# Sequence Edits in a Nanobody Against a Seryl-tRNA Synthetase-Related Protein

The target was a bacterial seryl-tRNA synthetase-related protein from Clostridiaceae.

Target sequence: MKPKDQEVTYQIVKSLQVLSANDRGWTKEVNLVSWNGREPRIDIREWNHELNRMSKGMTLTREEATLLFKALQEHLEA

Starting nanobody, numbered sequentially along the chain, as is the target: QVQLVESGGGSAQPGGSLRLSCAVSGSNINVIYAGWFRQAPGKQRELVARIYNQIDKINYADSVKGRFTISRDNGWNTVYLQSNSLKPEDSAVYYCNVVLQNLIGGGIDSYWGQGTQVTVSS

Predicted starting complex, target first:
């Protein structure tokens, strides 16, 4: 059971790559992000750092990121 | 500690030019992107131009396209705005904005300068 009023906290620990940007201040980024004080994980989402806003995104474990890397390598090298 | 200092503002006549500079001070930083914004009295702050470090993209407000050019030195120690063909409607306080990662103990944050006034006579 989750606390209903608890606010999600985050810290972007390391910038890995900006993938793209739009004309309204949003960037699609790959970062290491610590959610709620937990160990940092690979995170893919859009950010607006000027407004301190974020989109929905995906957080990957190290194992998931390794599988993603392998899948992308095979597809892009084909 | 990160500090941004704008310079190069002042007065110009219509059709004139000014070159704005934003000095980015601090060690162990990685600039993600930087930009120039402006705010005229009674108006909301608006984007003028933005330049990215890791992708080949520059944004310009429609009102300045073809007249203004954003650039930076190789080390991102200075971000520039070359403002040509100035018009009275370009009169505003111009602010430098930098989004950067502090590589020692810090995350990614947005930083703003104190602003530099540009006044174009009518």
């Amino acid at each position: 059971m989750k606390p209903k009023d608890q606010e999600v906290t985050y810290q972007i620990v390391k910038s890995l790559q900006v993938l793209s940007a739009n004309d309204r201040g949003w960037t699609k980024e790959v970062n290491l992000v610590s959610w709620n004080g937990r160990e940092p994980r690979i995170d893919i989402r859009e950010w607006n750092h000027e407004l301190n806003r974020m989109s929905k995104g995906m957080t990957l474990t190290r194992e998931e990121a390794t599988l993603l890397f392998k899948a992308l390598q095979e597809h892009l090298e084909a | 500690q990160v500090q941004l200092v704008e310079s190069g503002g002042g007065s110009a006549q219509p059709g004139g030019s000014l070159r704005l500079s934003c000095a980015v001070s601090g060690s162990n930083i990685n600039v993600i992107y930087a930009g120039w914004f402006r705010q005229a009295p009674g108006k909301q702050r608006e984007l003028v131009a933005r330049i990215y470090n890791q992708i080949d993209k520059i944004n310009y407000a429609d009102s300045v396209k073809g007249r203004f050019t954003i650039s930076r030195d190789n080390g991102w120690n200075t971000v520039y705005l070359q403002s040509n063909s100035l018009k009275p409607e370009d009169s505003a306080v111009y602010y430098c904005n930098v989004v950067l990662q502090n590589l020692i103990g810090g995350g990614i944050d947005s930083y703003w300068g104190q602003g530099t006034q540009v006044t174009v006579s009518s």

All structures and binding effects described here were computed, and none was measured.

## 1. Trial 1: R50→Q

R50 sat in the binder's CDR2, where it formed a salt bridge with the target's E50. The swap put a neutral, polar glutamine in its place.

The variant was far inferior by the score, and the starting design was kept. No reliable pose was predicted for Q50, so its contacts could not be read. A likely reason is the lost positive charge, since glutamine cannot form a salt bridge with E50.

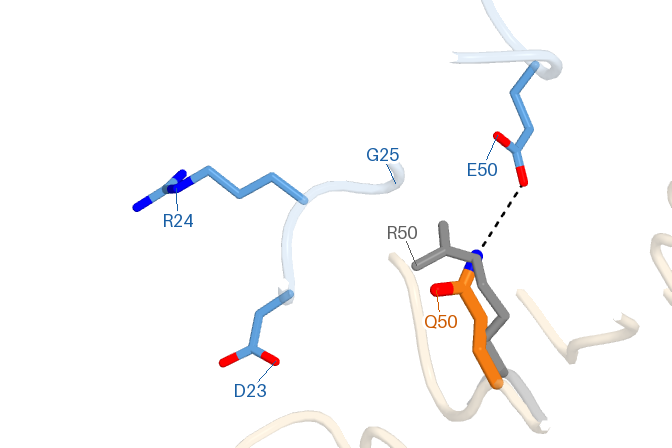
Close-up of R50→Q, with the old side chain in gray, the new one in orange and target residues D23, R24, G25 and E50 in blue. In every panel, a dashed line is a polar contact in that particular model; the description keeps to bonds found in a majority of the models.

## 2. Trial 2: Y52→D and Q54→L

Both swaps fell in CDR2. Y52 packed against the target's A21 and T27, while Q54 hydrogen-bonded to the backbone of V18 and packed against the same residue. Aspartate brought a negative charge to position 52, and leucine took away the polar group at 54.

By the score the pair was far inferior, so the starting design remained the best design so far. The model did not settle on a trustworthy pose. Losing the tyrosine ring and losing the glutamine's hydrogen bond could each have contributed, and the trial cannot separate them.

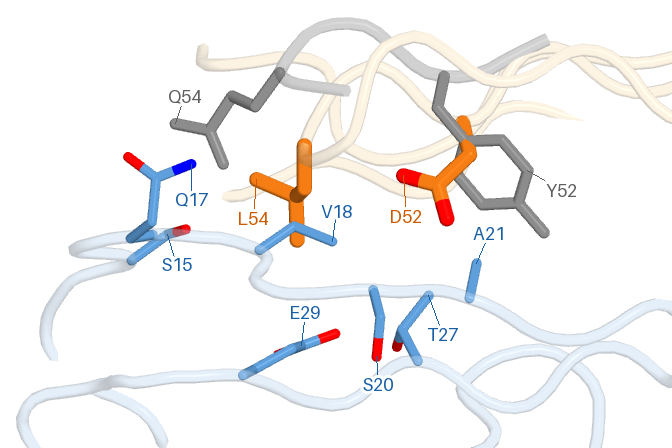
Close-up of Y52→D and Q54→L, with the variant laid onto the earlier design's pose, near target residues V18, A21 and T27.

## 3. Trial 3: R50→L and Y52→L

This trial replaced two CDR2 neighbors with leucine. R50 held the salt bridge with the target's E50, and Y52 packed on A21 and T27.

The result was again far inferior by the score, and the double variant was dropped. Its predicted placement was too uncertain to interpret. Leucine is greasy but uncharged, so it could not replace the arginine's pairing with E50. How much the change at position 52 added is unknown.

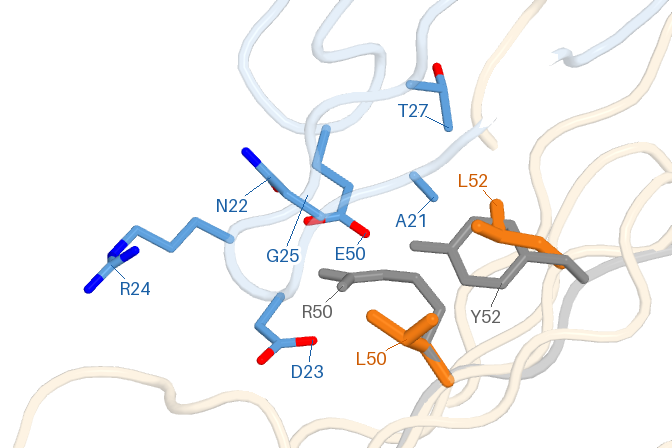
Close-up of R50→L and Y52→L, with the variant laid onto the earlier design's pose, near target residues A21, D23, T27 and E50.

## 4. Trial 4: R50→T

Here R50 was changed alone, to threonine, a short and neutral residue. The arginine's recorded contact was still the salt bridge with the target's E50.

Threonine was far inferior by the score, and the starting design stayed in place. No dependable pose came with it. The likely cause is the missing positive charge opposite E50, and threonine is also much shorter than arginine.

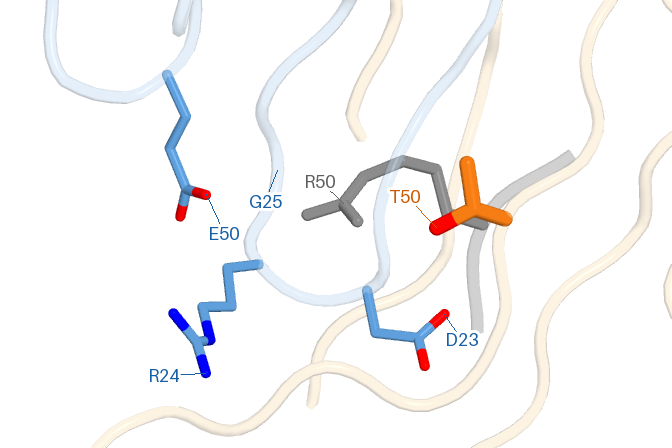
Close-up of R50→T, with target residues D23, R24, G25 and E50.

## 5. Trial 5: Q101→F and G106→H

Both positions lay in CDR3. Q101 hydrogen-bonded to the backbone of the target's V13 and S15 and packed on K14 and S15. G106, with no side chain, made only slight contact with Q11, I12 and V13.

The pair was far superior by the score and became the best design so far. F101 packed across I12, V13, K14 and S15, and H106 packed on Q11 and V13. Elsewhere, Q54 no longer packed on V18, nor I108 on S15. The larger aromatic surface along this strand probably outweighed the lost hydrogen bonds, though the trial does not show which swap mattered more.

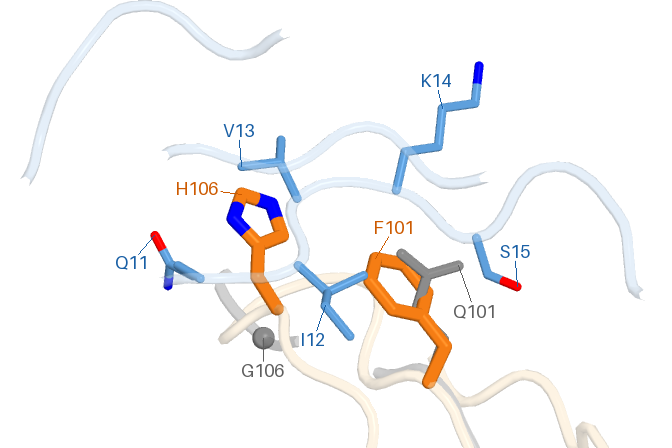
Close-up of Q101→F and G106→H, with target residues Q11, I12, V13, K14 and S15.

## 6. Trial 6: N97→H

N97, at the start of CDR3, had no steady contact with the target. The swap introduced histidine, a larger residue with an aromatic ring.

The two designs were level by the score, so N97 was retained. H97 did pack against the target's E50, but this added contact brought no predicted gain, and the contacts do not explain why.

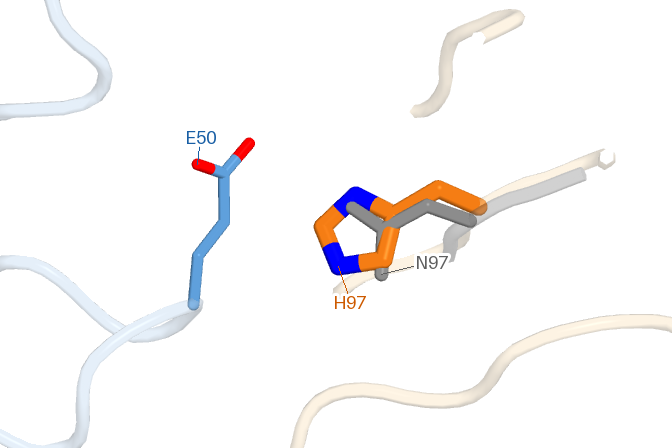
Close-up of N97→H, with target residue E50.

## 7. Trial 7: R50→Y

With F101 and H106 in place, R50 was modelled as only grazing the target's D23, G25 and E50. Tyrosine offered an aromatic ring and a hydroxyl group, but no charge.

It was far inferior by the score, and R50 was kept. The pose was not predicted with confidence. The drop was larger than the arginine's slight contacts would suggest. Loss of positive charge beside the acidic D23 and E50 remains a plausible reason.

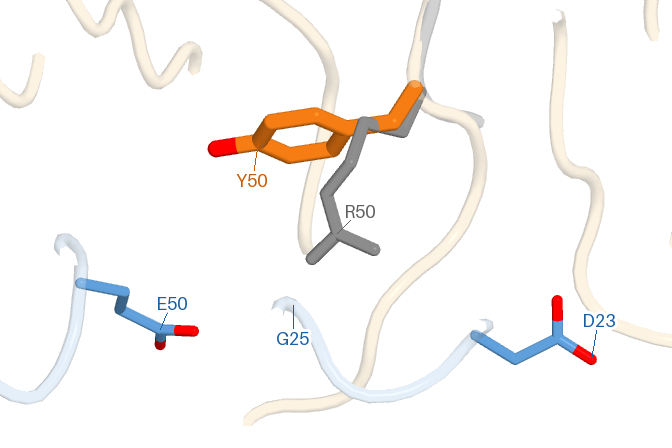
Close-up of R50→Y, with target residues D23, G25 and E50.

## 8. Trial 8: Y33→H

Y33, in CDR1, packed on the target's T27. Histidine kept an aromatic ring but made it smaller.

The variant came out level by the score and was not carried forward. H33 packed on E50 instead of T27, and the backbone of the binder's G105 lost its hydrogen bond to Q11. The new contact may have offset the lost ones.

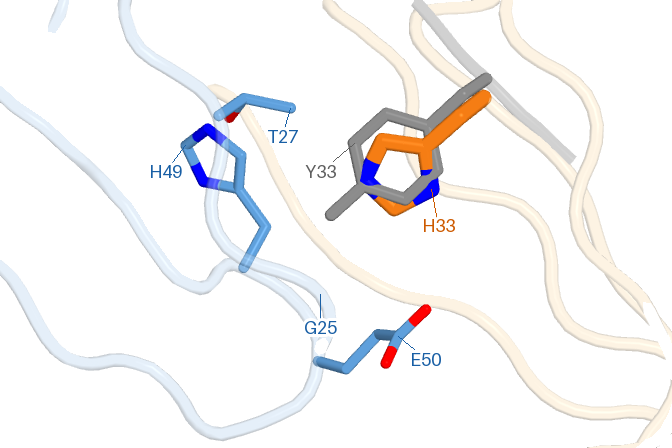
Close-up of Y33→H, with target residues G25, T27, H49 and E50.

## 9. Trial 9: G107→E and I108→Y

These CDR3 neighbors had different roles. G107 made a backbone-to-backbone hydrogen bond with the target's I12, while I108 packed on I12 and H49. The swaps added an acidic side chain and a large aromatic one.

The pair was inferior by the score, so both original residues stayed. Y108 packed on I12, S15, N31 and H49 and hydrogen-bonded to S15, E29 and N31, yet E107 barely reached I12. Y52 gained a hydrogen bond to the backbone of N22, H106 gained one to the backbone of V13, and Q54 packed on V18. In exchange, K57 lost its salt bridge with D23, F101 its packing on V13, and the G105 backbone its hydrogen bond to Q11. Those losses may have outweighed the gains, but neither swap can be blamed alone.

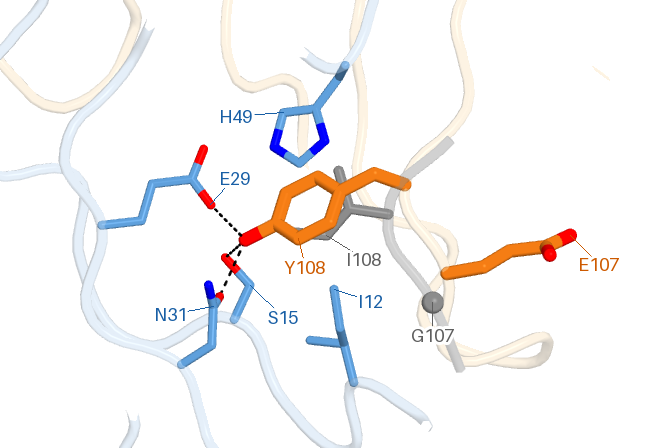
Close-up of G107→E and I108→Y, with target residues I12, S15, E29, N31 and H49.

## 10. Trial 10: F101→L and I108→T

F101 packed on the target's I12, V13, K14 and S15, and I108 on I12 and H49. Leucine removed the aromatic ring at 101, while threonine made 108 smaller and more polar.

This combination was far inferior by the score, and F101 and I108 remained. The model offered no firm pose. Both swaps reduced the nonpolar surface available to I12, which may explain the drop, but their separate effects are unknown.

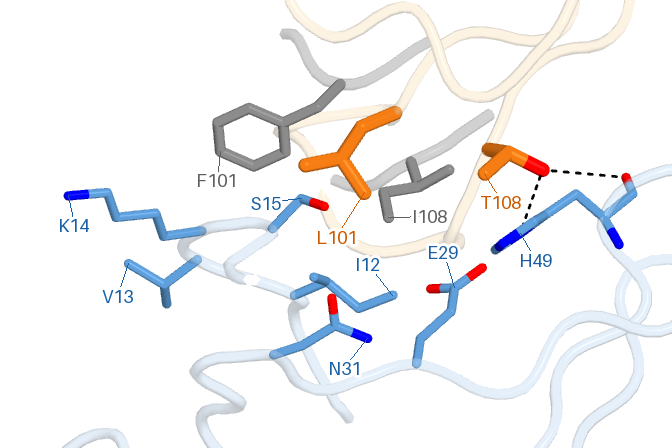
Close-up of F101→L and I108→T, with target residues I12, V13, K14, S15 and H49.

## 11. Trial 11: Y52→I and G107→K

Y52 packed on the target's A21 and T27 from CDR2. In CDR3, G107 made its backbone-to-backbone hydrogen bond with I12. Isoleucine kept position 52 nonpolar without the ring, and lysine gave 107 a long, charged side chain.

By the score the variant was far inferior and was set aside. Its pose could not be relied on. Losing the tyrosine ring, adding bulk at the glycine, or both may have been responsible.

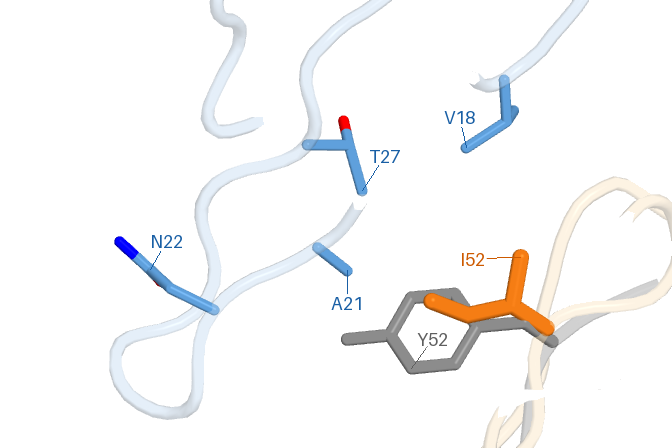
Close-up of Y52→I, with target residues V18, A21, N22 and T27.

## 12. Trial 12: S110→Y

S110, near the end of CDR3, made only slight contact with the target's H49 and E50. The swap replaced this small residue with a large aromatic one.

Tyrosine was inferior by the score, and S110 was kept. Y110 did pack on H49 and E50, and K57 gained packing on N22, but H106 no longer packed on Q11. The bulk may have disturbed contacts elsewhere in the interface.

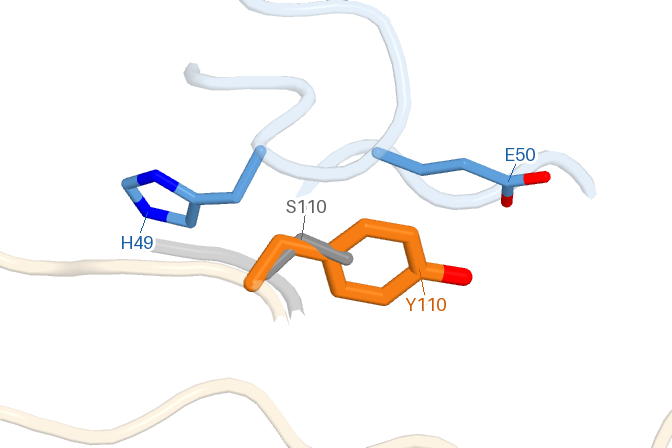
Close-up of S110→Y, with target residues H49 and E50.

## 13. Trial 13: N30→R and S110→A

N30, in CDR1, had no steady contact with the target, and S110 only brushed H49 and E50. Arginine brought length and positive charge to 30, while alanine kept 110 small and removed its hydroxyl.

The pair was superior by the score and became the best design so far. R30 packed on S15 and hydrogen-bonded to both its side chain and its backbone. A110 touched H49 and E50 as lightly as the serine had. The new contacts point to R30 as the likelier source of the gain, but the swaps were not tested apart.

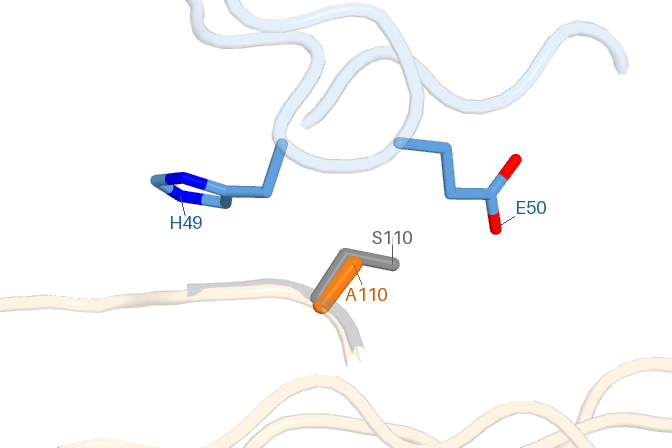
Close-up of S110→A, with target residues H49 and E50.

## 14. Trial 14: K57→R

K57, in CDR2, packed on the target's A21 and formed a salt bridge with D23. Arginine preserved the positive charge on a larger side chain.

The swap left the design level by the score, and K57 was retained. R57 packed on A21 and N22 and hydrogen-bonded to the backbone of A21, but the salt bridge with D23 was gone. The exchange of contacts appears to have been roughly even.

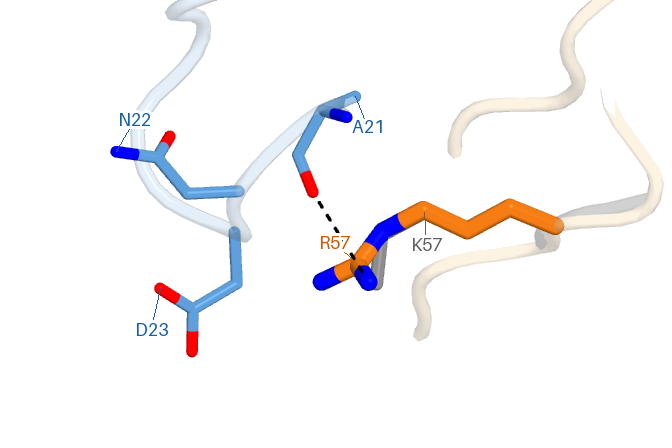
Close-up of K57→R, with target residues A21, N22 and D23.

## 15. Trial 15: Y52→Q and G107→L

Y52 still packed on the target's A21 and T27, and G107 still paired backbone to backbone with I12. Glutamine made 52 polar and non-aromatic, and leucine gave 107 a bulky nonpolar side chain.

The double variant was far inferior by the score and was not adopted. No pose could be assigned with confidence. Loss of the aromatic ring at 52 is one possible cause and the added side chain at 107 another.

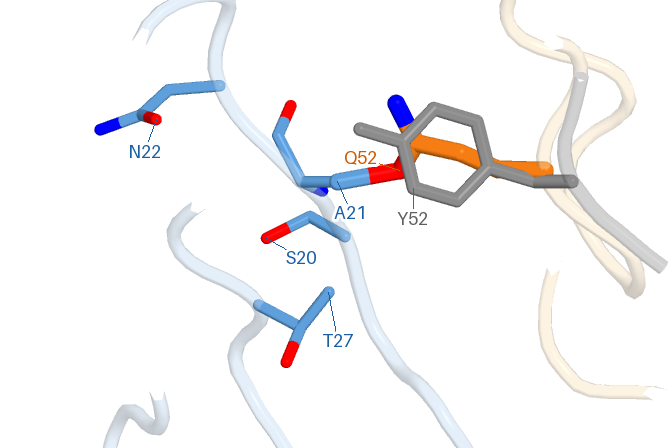
Close-up of Y52→Q, with target residues S20, A21, N22 and T27.

## 16. Trial 16: N97→A

N97 made only slight contact with the target's E50. Alanine cut the side chain back to a small, nonpolar stub.

This variant was superior by the score and became the best design so far. A97 itself had no steady contact. Around it, Y33 gained a hydrogen bond to E50 and R50 gained one to the backbone of D23, while the G105 backbone lost its bond to Q11. The gains at Y33 and R50 may account for the improvement.

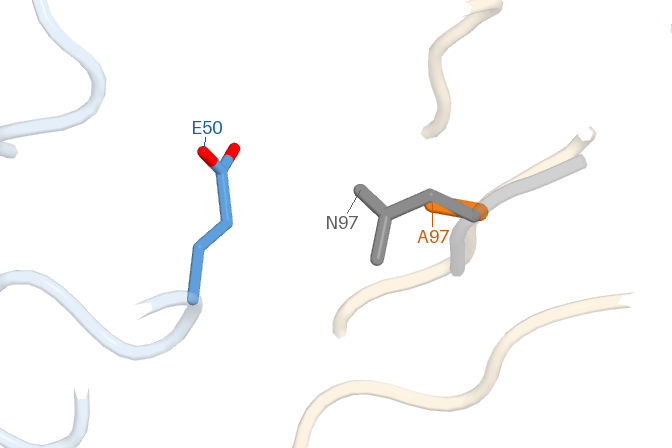
Close-up of N97→A, with target residue E50.

## 17. Trial 17: R50→I

R50 now hydrogen-bonded to the backbone of the target's D23 and kept its salt bridge with E50. Isoleucine was nonpolar and uncharged.

It was far inferior by the score, so R50 stayed. I50 had no steady contact. Y33 packed on H49, Q54 on V18, and N59 hydrogen-bonded to the backbone of N22. Against that, K57 lost its salt bridge with D23, F101 its packing on I12, and H106 its packing on Q11. The missing charge at 50 probably mattered most.

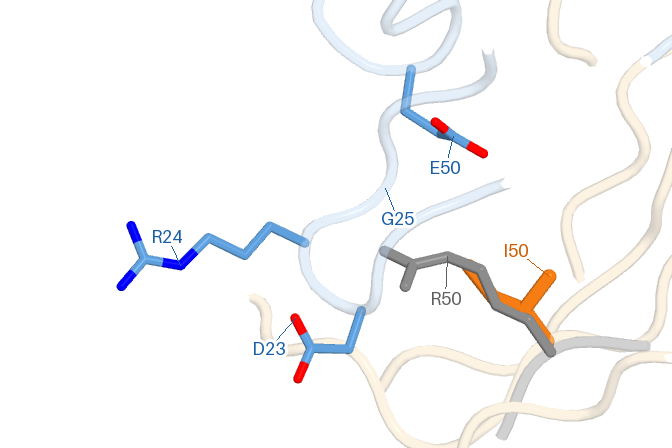
Close-up of R50→I, with target residues D23, R24, G25 and E50.

## The final design

The overall best was the design from trial 16, which carried N30→R, N97→A, Q101→F, G106→H and S110→A. It was far superior to the start by the score, with a confidently predicted interface.

Final sequence: QVQLVESGGGSAQPGGSLRLSCAVSGSNIRVIYAGWFRQAPGKQRELVARIYNQIDKINYADSVKGRFTISRDNGWNTVYLQSNSLKPEDSAVYYCAVVLFNLIGHGIDAYWGQGTQVTVSS

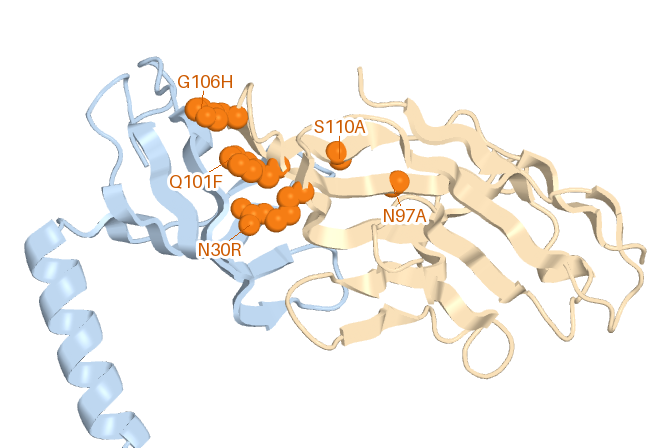
The whole final complex, with the target in pale blue, the binder in pale orange and the side chains that differ from the start as orange spheres.

## What this target wants from a binder

The predictions favor a positive charge at binder position 50, facing the target's acidic E50 and D23. Glutamine, threonine, tyrosine and isoleucine each failed there alone, as did leucine beside a second swap. Position 57 also appears suited to a positive charge, with lysine and arginine level.

Tyrosine is favored at 52, against A21 and T27. Aspartate, leucine, isoleucine and glutamine were all far inferior, though always alongside another swap. At 33, tyrosine and histidine were level.

Along the target strand from Q11 to S15, the predictions favor broad aromatic packing from F101, with H106 beside it, although the two arrived together. I108 is best kept nonpolar, and G107 without a side chain. The evidence at both positions comes only from paired swaps. Arginine at 30 is a promising partner for S15, with the same caution.

Near E50, small residues are favored at 97 and 110: alanine was superior at 97, and tyrosine inferior at 110. The main things to avoid are losing the charge at 50, removing the ring at 52, and adding bulk for the sake of contact alone. Several variants gained contacts without any predicted benefit.